The target is lactoylglutathione lyase from Methylacidiphilum: MVHRFLHVRYRVSNLEKALFYFVNFLGLKEVGRITSPRGSKLVFLQAPENGTLLELCEYPDSGKVVVPPDLTHLAFSVNDLEEARIKCSKMGWPFTDEIQKAENGQYFTFIDAPDGYEIELIQEEKKKE

The starting design is a helical minibinder of 93 residues: GKEVIKEVRKEAKKKFRELLKEIKKKYKESGKDPEKKEELLEELDAQAFVIGRGFLKELEKNYPPELANKYINKAVEIFLELWEEIEEEFKAL

The predicted pose of the binder on its target:
């Protein structure tokens, strides 16, 4: 039936603030932008190595977005969670949990994002060196 | 309004120029080591983000949400302009 997972939409309270977080902190790339005739603003982001898109959207007059805890999250891979811990803390978005090891052997943690969204960081296996 | 954004631009320009000055100093003290230049560029980018985040937090603290959002939109534009300017200047050294 379905073939590819194309995008996930995140409605946000302020598109520019969300872009500052996802682009300038997390390092996602903007790959497209649409403004509807009624003023809805859509921006499509992609992780540096390509893949499924994150669509950020701000509706006119939609008001504040508040995501309750444990409702949803995105997961991104990182090379080294200890290096990420230092950077995230320095940049004002510290880990919300200790680094943990999943049953599959991967290490992971979480950080907060604007509007109550949550981001999971998962350590991929280190380079062969 | 217009006065708030003028003040944000003035203060942001000051902080971004001070950041560039400090990064240039560290680069000169390293003897202009190319590997140190890459490290300092990463430090510049991290500190530029922190400066911008600090202004956003101040705007959210000092104004009601709807008004803060209007200021945030213009402020982010200002930060990205200033950030690009100092980054390009450092890269050219």
């Amino acid at each position: 039936m379905v073939h590819r997972f194309l995008h996930v939409r995140y409605r946000v309270s302020n598109l520019e603030k969300a872009l500052f977080y996802f682009v300038n902190f997390l390092g996602l790339k903007e790959v497209g932008r649409i403004t509807s005739p009624r003023g809805s603003k859509l921006v499509f982001l992609q992780a540096p190595e390509n893949g499924t898109l994150l669509e950020l959207c701000e509706y006119p007059d939609s008001g504040k977005v508040v995501v309750p805890p444990d409702l949803t999250h995105l997961a991104f891979s990182v090379n080294d969670l200890e290096e990420a811990r230092i950077k995230c803390s320095k940049m004002g978005w510290p880990f919300t949990d200790e680094i943990q090891k999943a049953e599959n052997g991967q290490y992971f943690t979480f950080i907060d994002a604007p509007d109550g969204y949550e981001i999971e960081l998962i350590q991929e296996e280190k380079k062969k060196e | 309004g217009k006065e708030v954004i003028k003040e944000v631009r003035k203060e942001a320009k000051k902080k971004f120029r001070e950041l560039l000055k400090e990064i240039k100093k560290k680069y000169k003290e390293s003897g202009k080591d190319p590997e140190k230049k890459e490290e300092l560029l990463e430090e510049l980018d991290a500190q530029a983000f922190v400066i911008g985040r600090g202004f956003l937090k101040e705007l959210e603290k000092n104004y009601p949400p709807e008004l803060a959002n209007k200021y945030i939109n213009k402020a982010v534009e200002i930060f990205l302009e200033l950030w690009e300017e100092i980054e390009e200047e450092f890269k050219a050294l």

Its second and third helices lie against the target. Binder F49 sits among target F20, N24, F25, M91 and W93, while binder L56, L80 and W83 also touch F20. Around them, binder R53 hydrogen-bonds to the backbone of target G92, E60 pairs with target K17, and N69 and N73 hydrogen-bond to target N14.

All structures and binding outcomes here are predictions, with no measurements behind them. Each variant is made from, and compared with, the best design so far.

## Variant 1

Q: Is E43Q with F49Y a predicted upgrade or downgrade for binding?

A: A large downgrade, with no reliable pose. Binder E43 only grazed target K90, whereas F49 filled a largely hydrophobic patch. The added hydroxyl may be awkward there, though the lost charge could also matter.

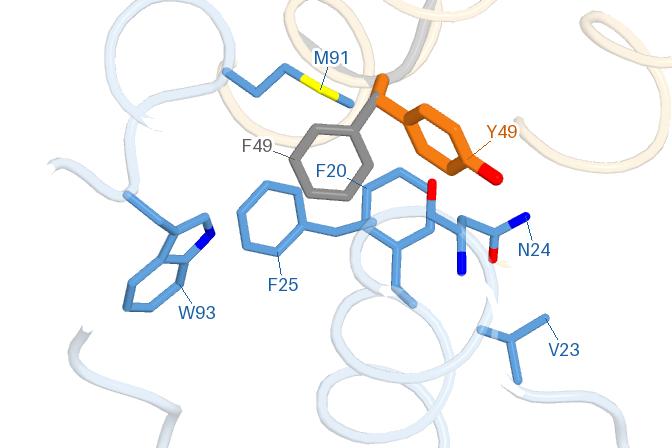
F49Y overlaid on the earlier pose near target F20, F25, M91 and W93, with the old side chain gray, the new one orange and target residues blue. In every panel, a dashed line is a polar contact in that particular model; the text goes by what most predictions agree on, which may be fewer bonds.

## Variant 2

Q: Which way should L56F with E77D shift affinity?

A: Downward, by prediction. Binder F56 touches target N24 as well as F20, and D77 gains a salt bridge to target K90. However, the binder sits differently, so these contacts are not simply additions to the old interface.

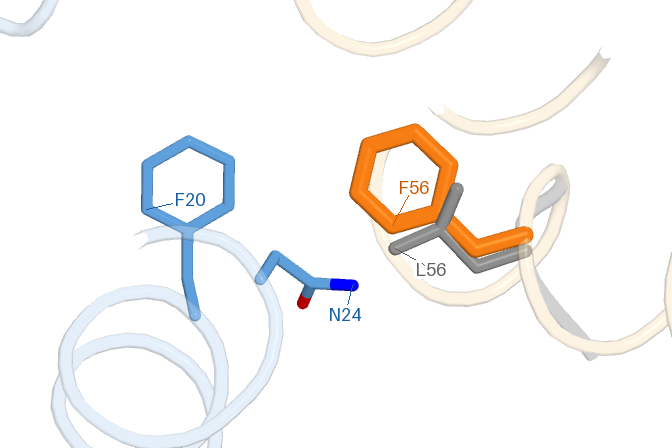
L56F near target F20 and N24, with the old binder overlaid on the new pose.

## Variant 3

Q: What do K32A and F49I do to predicted binding strength?

A: It falls sharply, and the binder's placement becomes uncertain. Binder K32, in a loop, had no lasting target contact. Suspicion therefore falls on position 49, where branched isoleucine may not replace a flat ring.

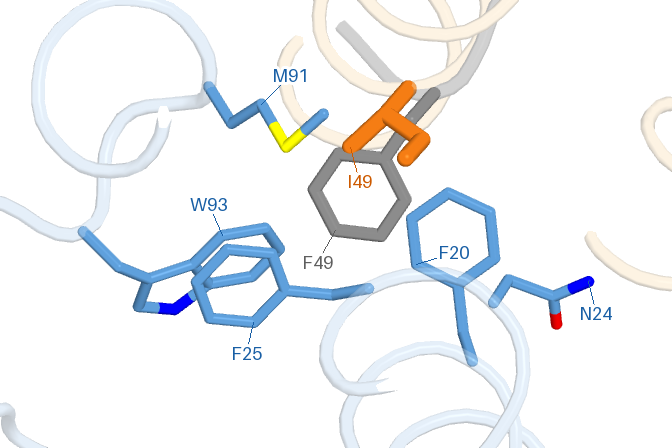
F49I beside target F20, N24, F25, M91 and W93.

## Variant 4

Q: Is L56N with E60M a modelled upgrade or downgrade?

A: A severe downgrade, without a dependable pose. The binder loses both a hydrophobic partner for target F20 and the negative charge that paired with target K17. Either loss could be responsible.

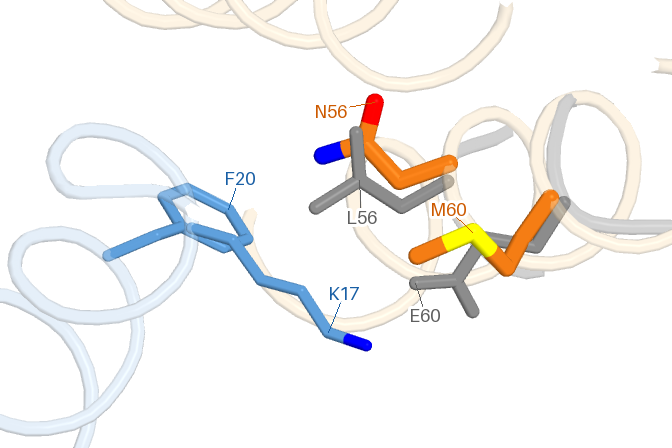
L56N and E60M overlaid on the earlier pose near target K17 and F20.

## Variant 5

Q: Where do F49M and R53F take expected affinity?

A: Far downward. Binder M49 keeps most of the old contacts but misses target W93. Binder F53 gives up the G92 hydrogen bond and lies against target K17, F20, Y21 and W93, while binder L56 moves from F20 to K17.

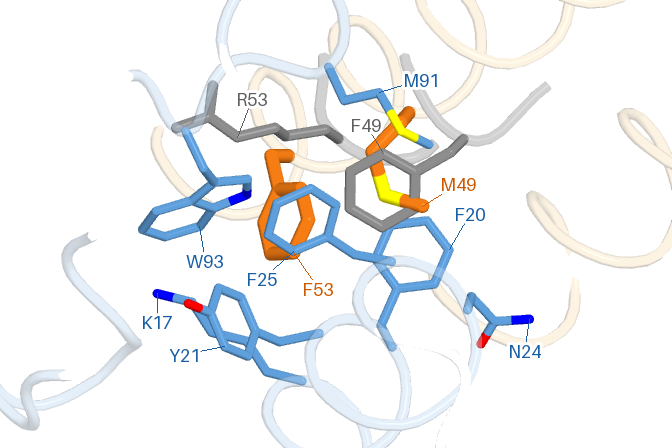
F49M and R53F among target K17, F20, Y21, F25, M91 and W93.

## Variant 6

Q: How do L56Y and E60W affect computed binding strength?

A: It drops steeply, and no convincing pose emerges. The salt bridge to target K17 is again impossible, and the bulky rings may crowd the surface around target F20.

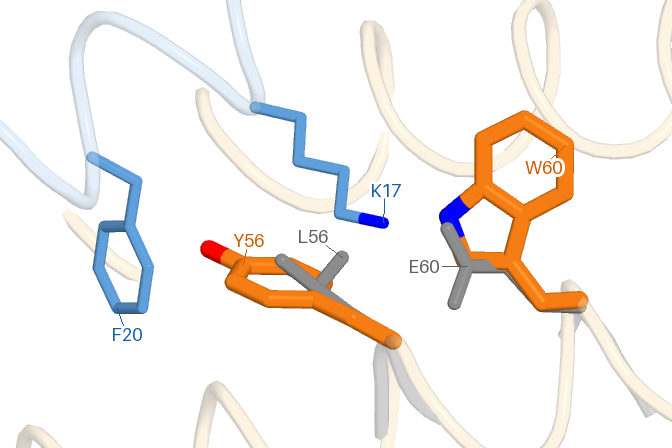
L56Y and E60W overlaid on the earlier pose near target K17 and F20.

## Variant 7

Q: Do F49Y and W83Y make a predicted upgrade or downgrade?

A: A major downgrade. The binder shifts, taking Y49 away from target F25, M91 and W93 and toward E16 and K17. Binder Y83 loses the hold that tryptophan had on target F20 and N24. Both original rings may help set the pose.

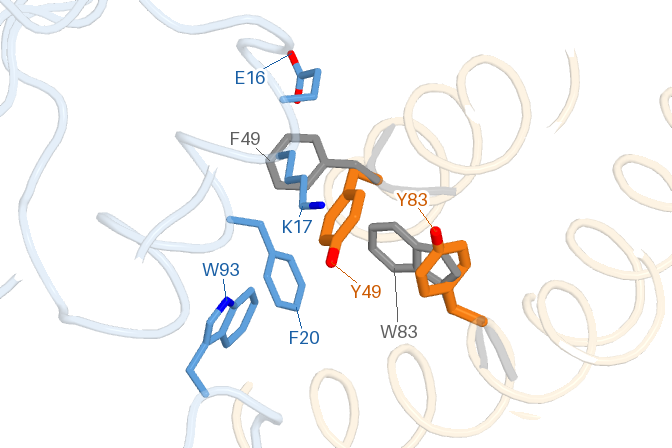
F49Y and W83Y with target E16, K17, F20 and W93, the old binder overlaid on the new pose.

## Variant 8

Q: In which direction should V50I with L56F move affinity?

A: Steeply down, in the prediction. Binder I50 adds target K90 to its M91 contact and F56 adds target K17 to F20, but binder A46 leaves M91. Larger side chains may disturb a close fit, though the contacts hardly explain so large a drop.

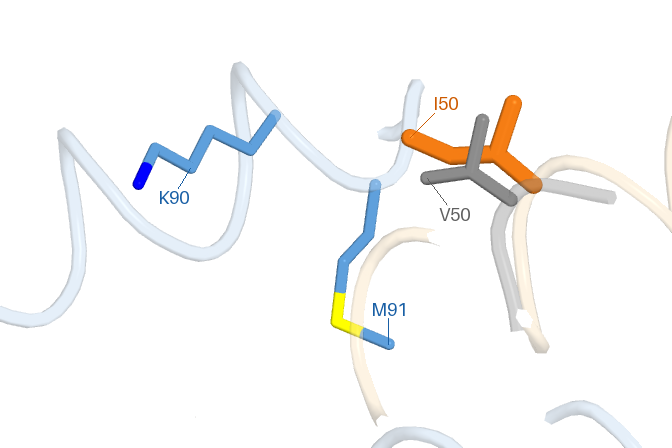
V50I beside target K90 and M91.

## Variant 9

Q: What is the predicted impact of N69H and L80Y on binding?

A: It weakens greatly, leaving no trustworthy pose. Binder N69 met target N14 and L80 rested on target F20. A ring could be too bulky at either spot.

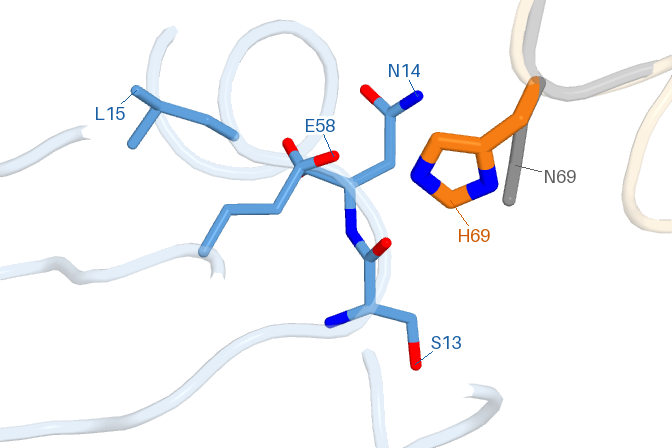
N69H overlaid on the earlier pose near target S13, N14, L15 and E58.

## Variant 10

Q: Is R53H with N73Q an expected upgrade or downgrade?

A: A large downgrade, and the pose is unresolved. Histidine probably cannot match arginine's reach to the backbone of target G92, while the longer glutamine may misplace the hydrogen bond to target N14.

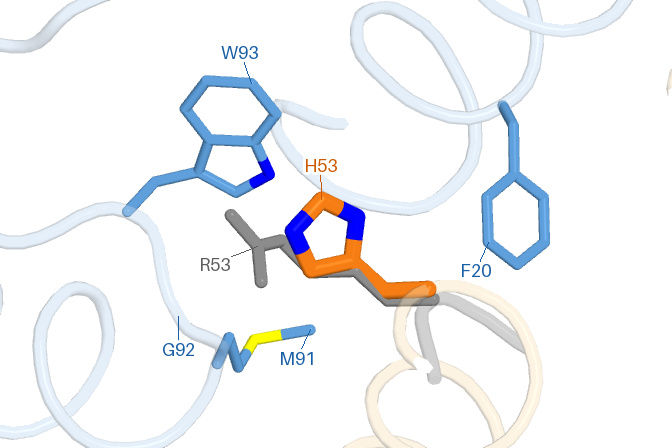
R53H near target F20, M91, G92 and W93.

## Variant 11

Q: Which way do K21E and R53F push predicted affinity?

A: Neither way; it is about unchanged. Binder position 21 stays clear of the target. F53 trades the G92 hydrogen bond for packing on target K17 and F20, keeping W93. Binder L56 slips off F20, and N69 loses its backbone bond to target N14. Gains and losses appear to balance, which makes F49M the likelier culprit in variant 5.

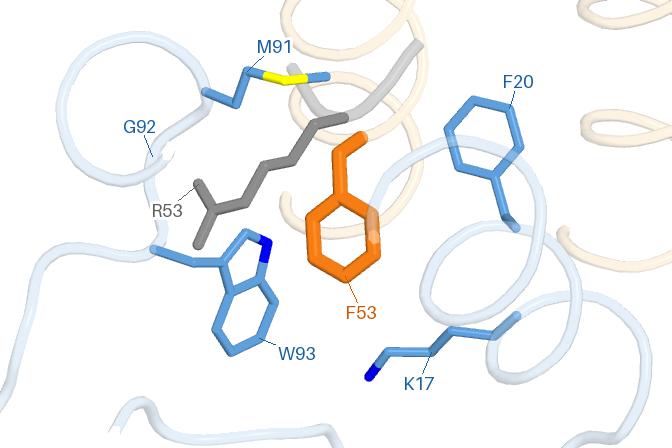
R53F among target K17, F20, M91, G92 and W93.

## Variant 12

Q: How does modelled binding strength respond to R53W and P65D?

A: It increases. Binder W53 gives up the G92 hydrogen bond but spreads across target K17, F20, Y21 and W93, a surface that plausibly suits its broad ring. D65 only brushes target K64, so tryptophan is the likelier contributor, although neither mutation is tested alone. Both carry forward into the new best design so far.

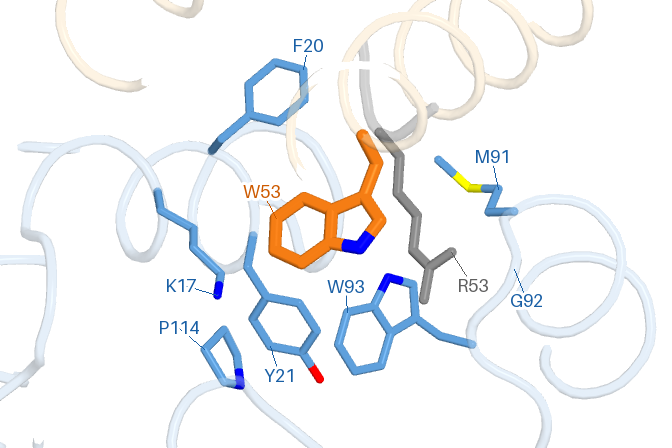
R53W among target K17, F20, Y21, W93 and P114.

## Variant 13

Q: Is A46Y with W53F a computed upgrade or downgrade?

A: A steep downgrade. Binder Y46 trades alanine's packing on target M91 for contact with K87 and K90 and hydrogen bonds to the K87 and M91 backbone. F53 touches the same residues as tryptophan, and binder N69 stops packing on target N14. The smaller ring at 53 or the bulk at 46 may cost something, but the contacts do not settle it.

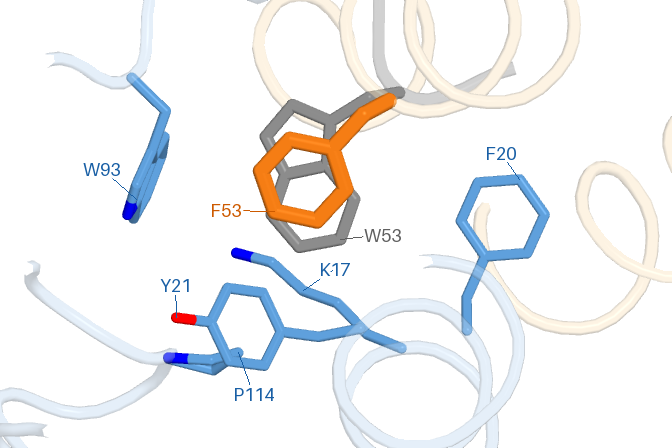
W53F among target K17, F20, Y21, W93 and P114.

## Variant 14

Q: Where should V50L and L56E send affinity?

A: Far lower, by prediction, with no settled pose. Glutamate puts a charge where leucine covered target F20, which is probably costly. Leucine at 50 may also fit target M91 less well than valine.

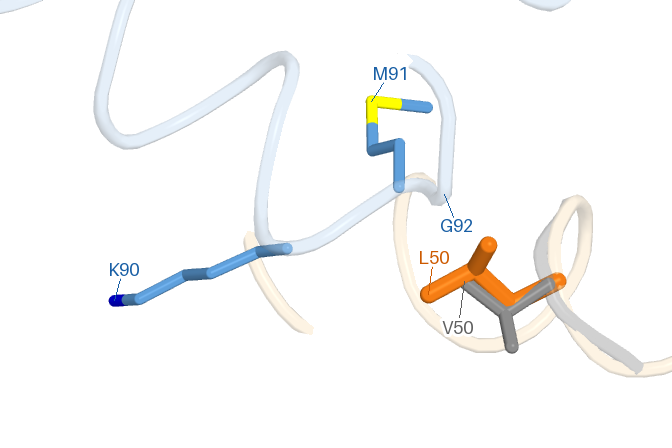
V50L overlaid on the earlier pose near target K90, M91 and G92.

## Variant 15

Q: What effect are N69S and N73T predicted to have on binding?

A: They strengthen it. Binder S69 hydrogen-bonds to target N14, including through the backbone, while T73 keeps its predecessor's N14 bond and E16 packing. Binder E43 gains a salt bridge to target K90 and V76 reaches F20, though E60 packs less on K17. The shorter side chains may let the third helix settle closer. Both mutations join the best design so far.

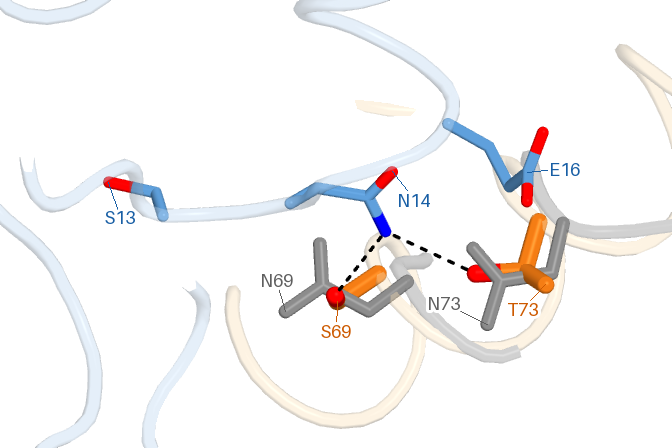
N69S and N73T beside target S13, N14 and E16.

## Variant 16

Q: Is F49M with I72Y a predicted upgrade or downgrade?

A: A heavy downgrade, with the binder's position in doubt. Flexible methionine again replaces the central ring, and tyrosine may be too large where binder I72 rested on target K17.

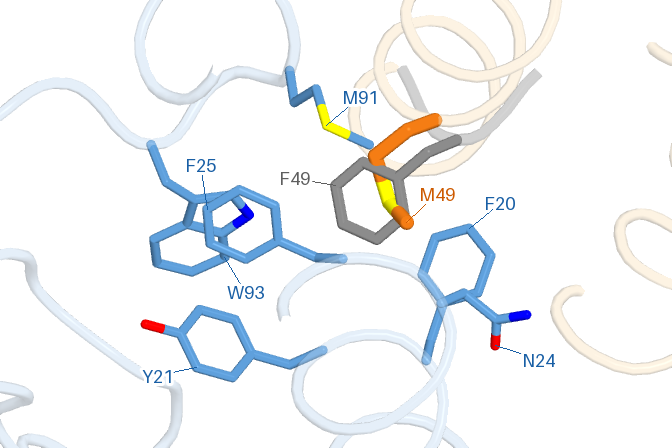
F49M near target F20, Y21, F25, M91 and W93.

## Variant 17

Q: Which way is affinity expected to go with F49Y and V50I?

A: Downward. Binder Y49 keeps phenylalanine's contacts and adds a hydrogen bond to target W93, and I50 reaches target K90. Yet binder W53 loses target Y21 and P114, and V76 loses F20. The extra bulk may loosen neighboring packing.

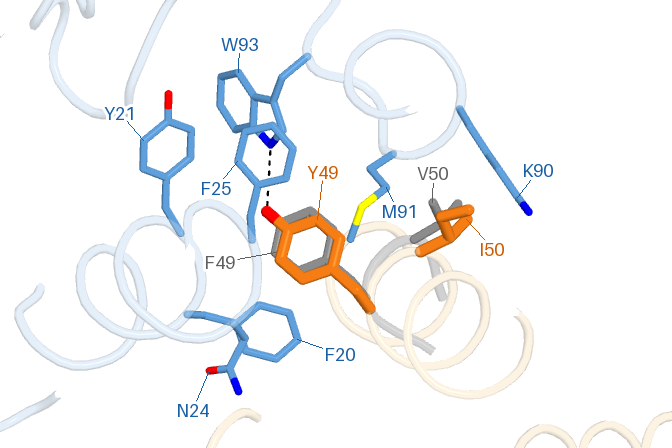
F49Y and V50I among target F20, Y21, F25, K90, M91 and W93.

## What the target wants

The best design overall is variant 15, carrying R53W, P65D, N69S and N73T: GKEVIKEVRKEAKKKFRELLKEIKKKYKESGKDPEKKEELLEELDAQAFVIGWGFLKELEKNYPDELASKYITKAVEIFLELWEEIEEEFKAL

Its interface is confidently modelled, and its predicted binding is far better than the starting design's.

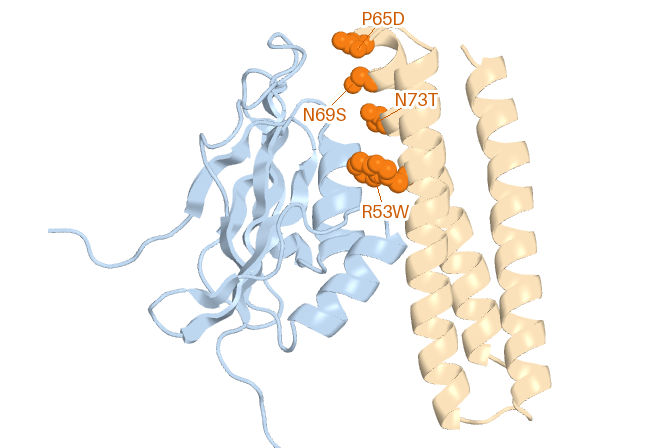
The final complex, with the target pale blue, the binder pale orange and the mutated side chains as orange spheres.

The predictions favor a hydrophobic core on the target patch around F20, F25, M91 and W93. That means phenylalanine at binder position 49 and tryptophan at 53, with V76, L80 and W83 also covering target F20, and compact A46 and V50 against target M91. At the rim, they favor short hydroxyl side chains at binder 69 and 73 for target N14. Acidic binder residues E43, E60 and D65 meet target K90, K17 and K64, respectively.

The predictions argue against replacing binder F49 or L56, enlarging A46, V50 or I72, and removing the charge of E60. Because mutations always come in pairs, these cautions describe patterns rather than isolated effects. A new contact is no guarantee of better predicted binding, especially when the pose shifts or nearby packing is lost.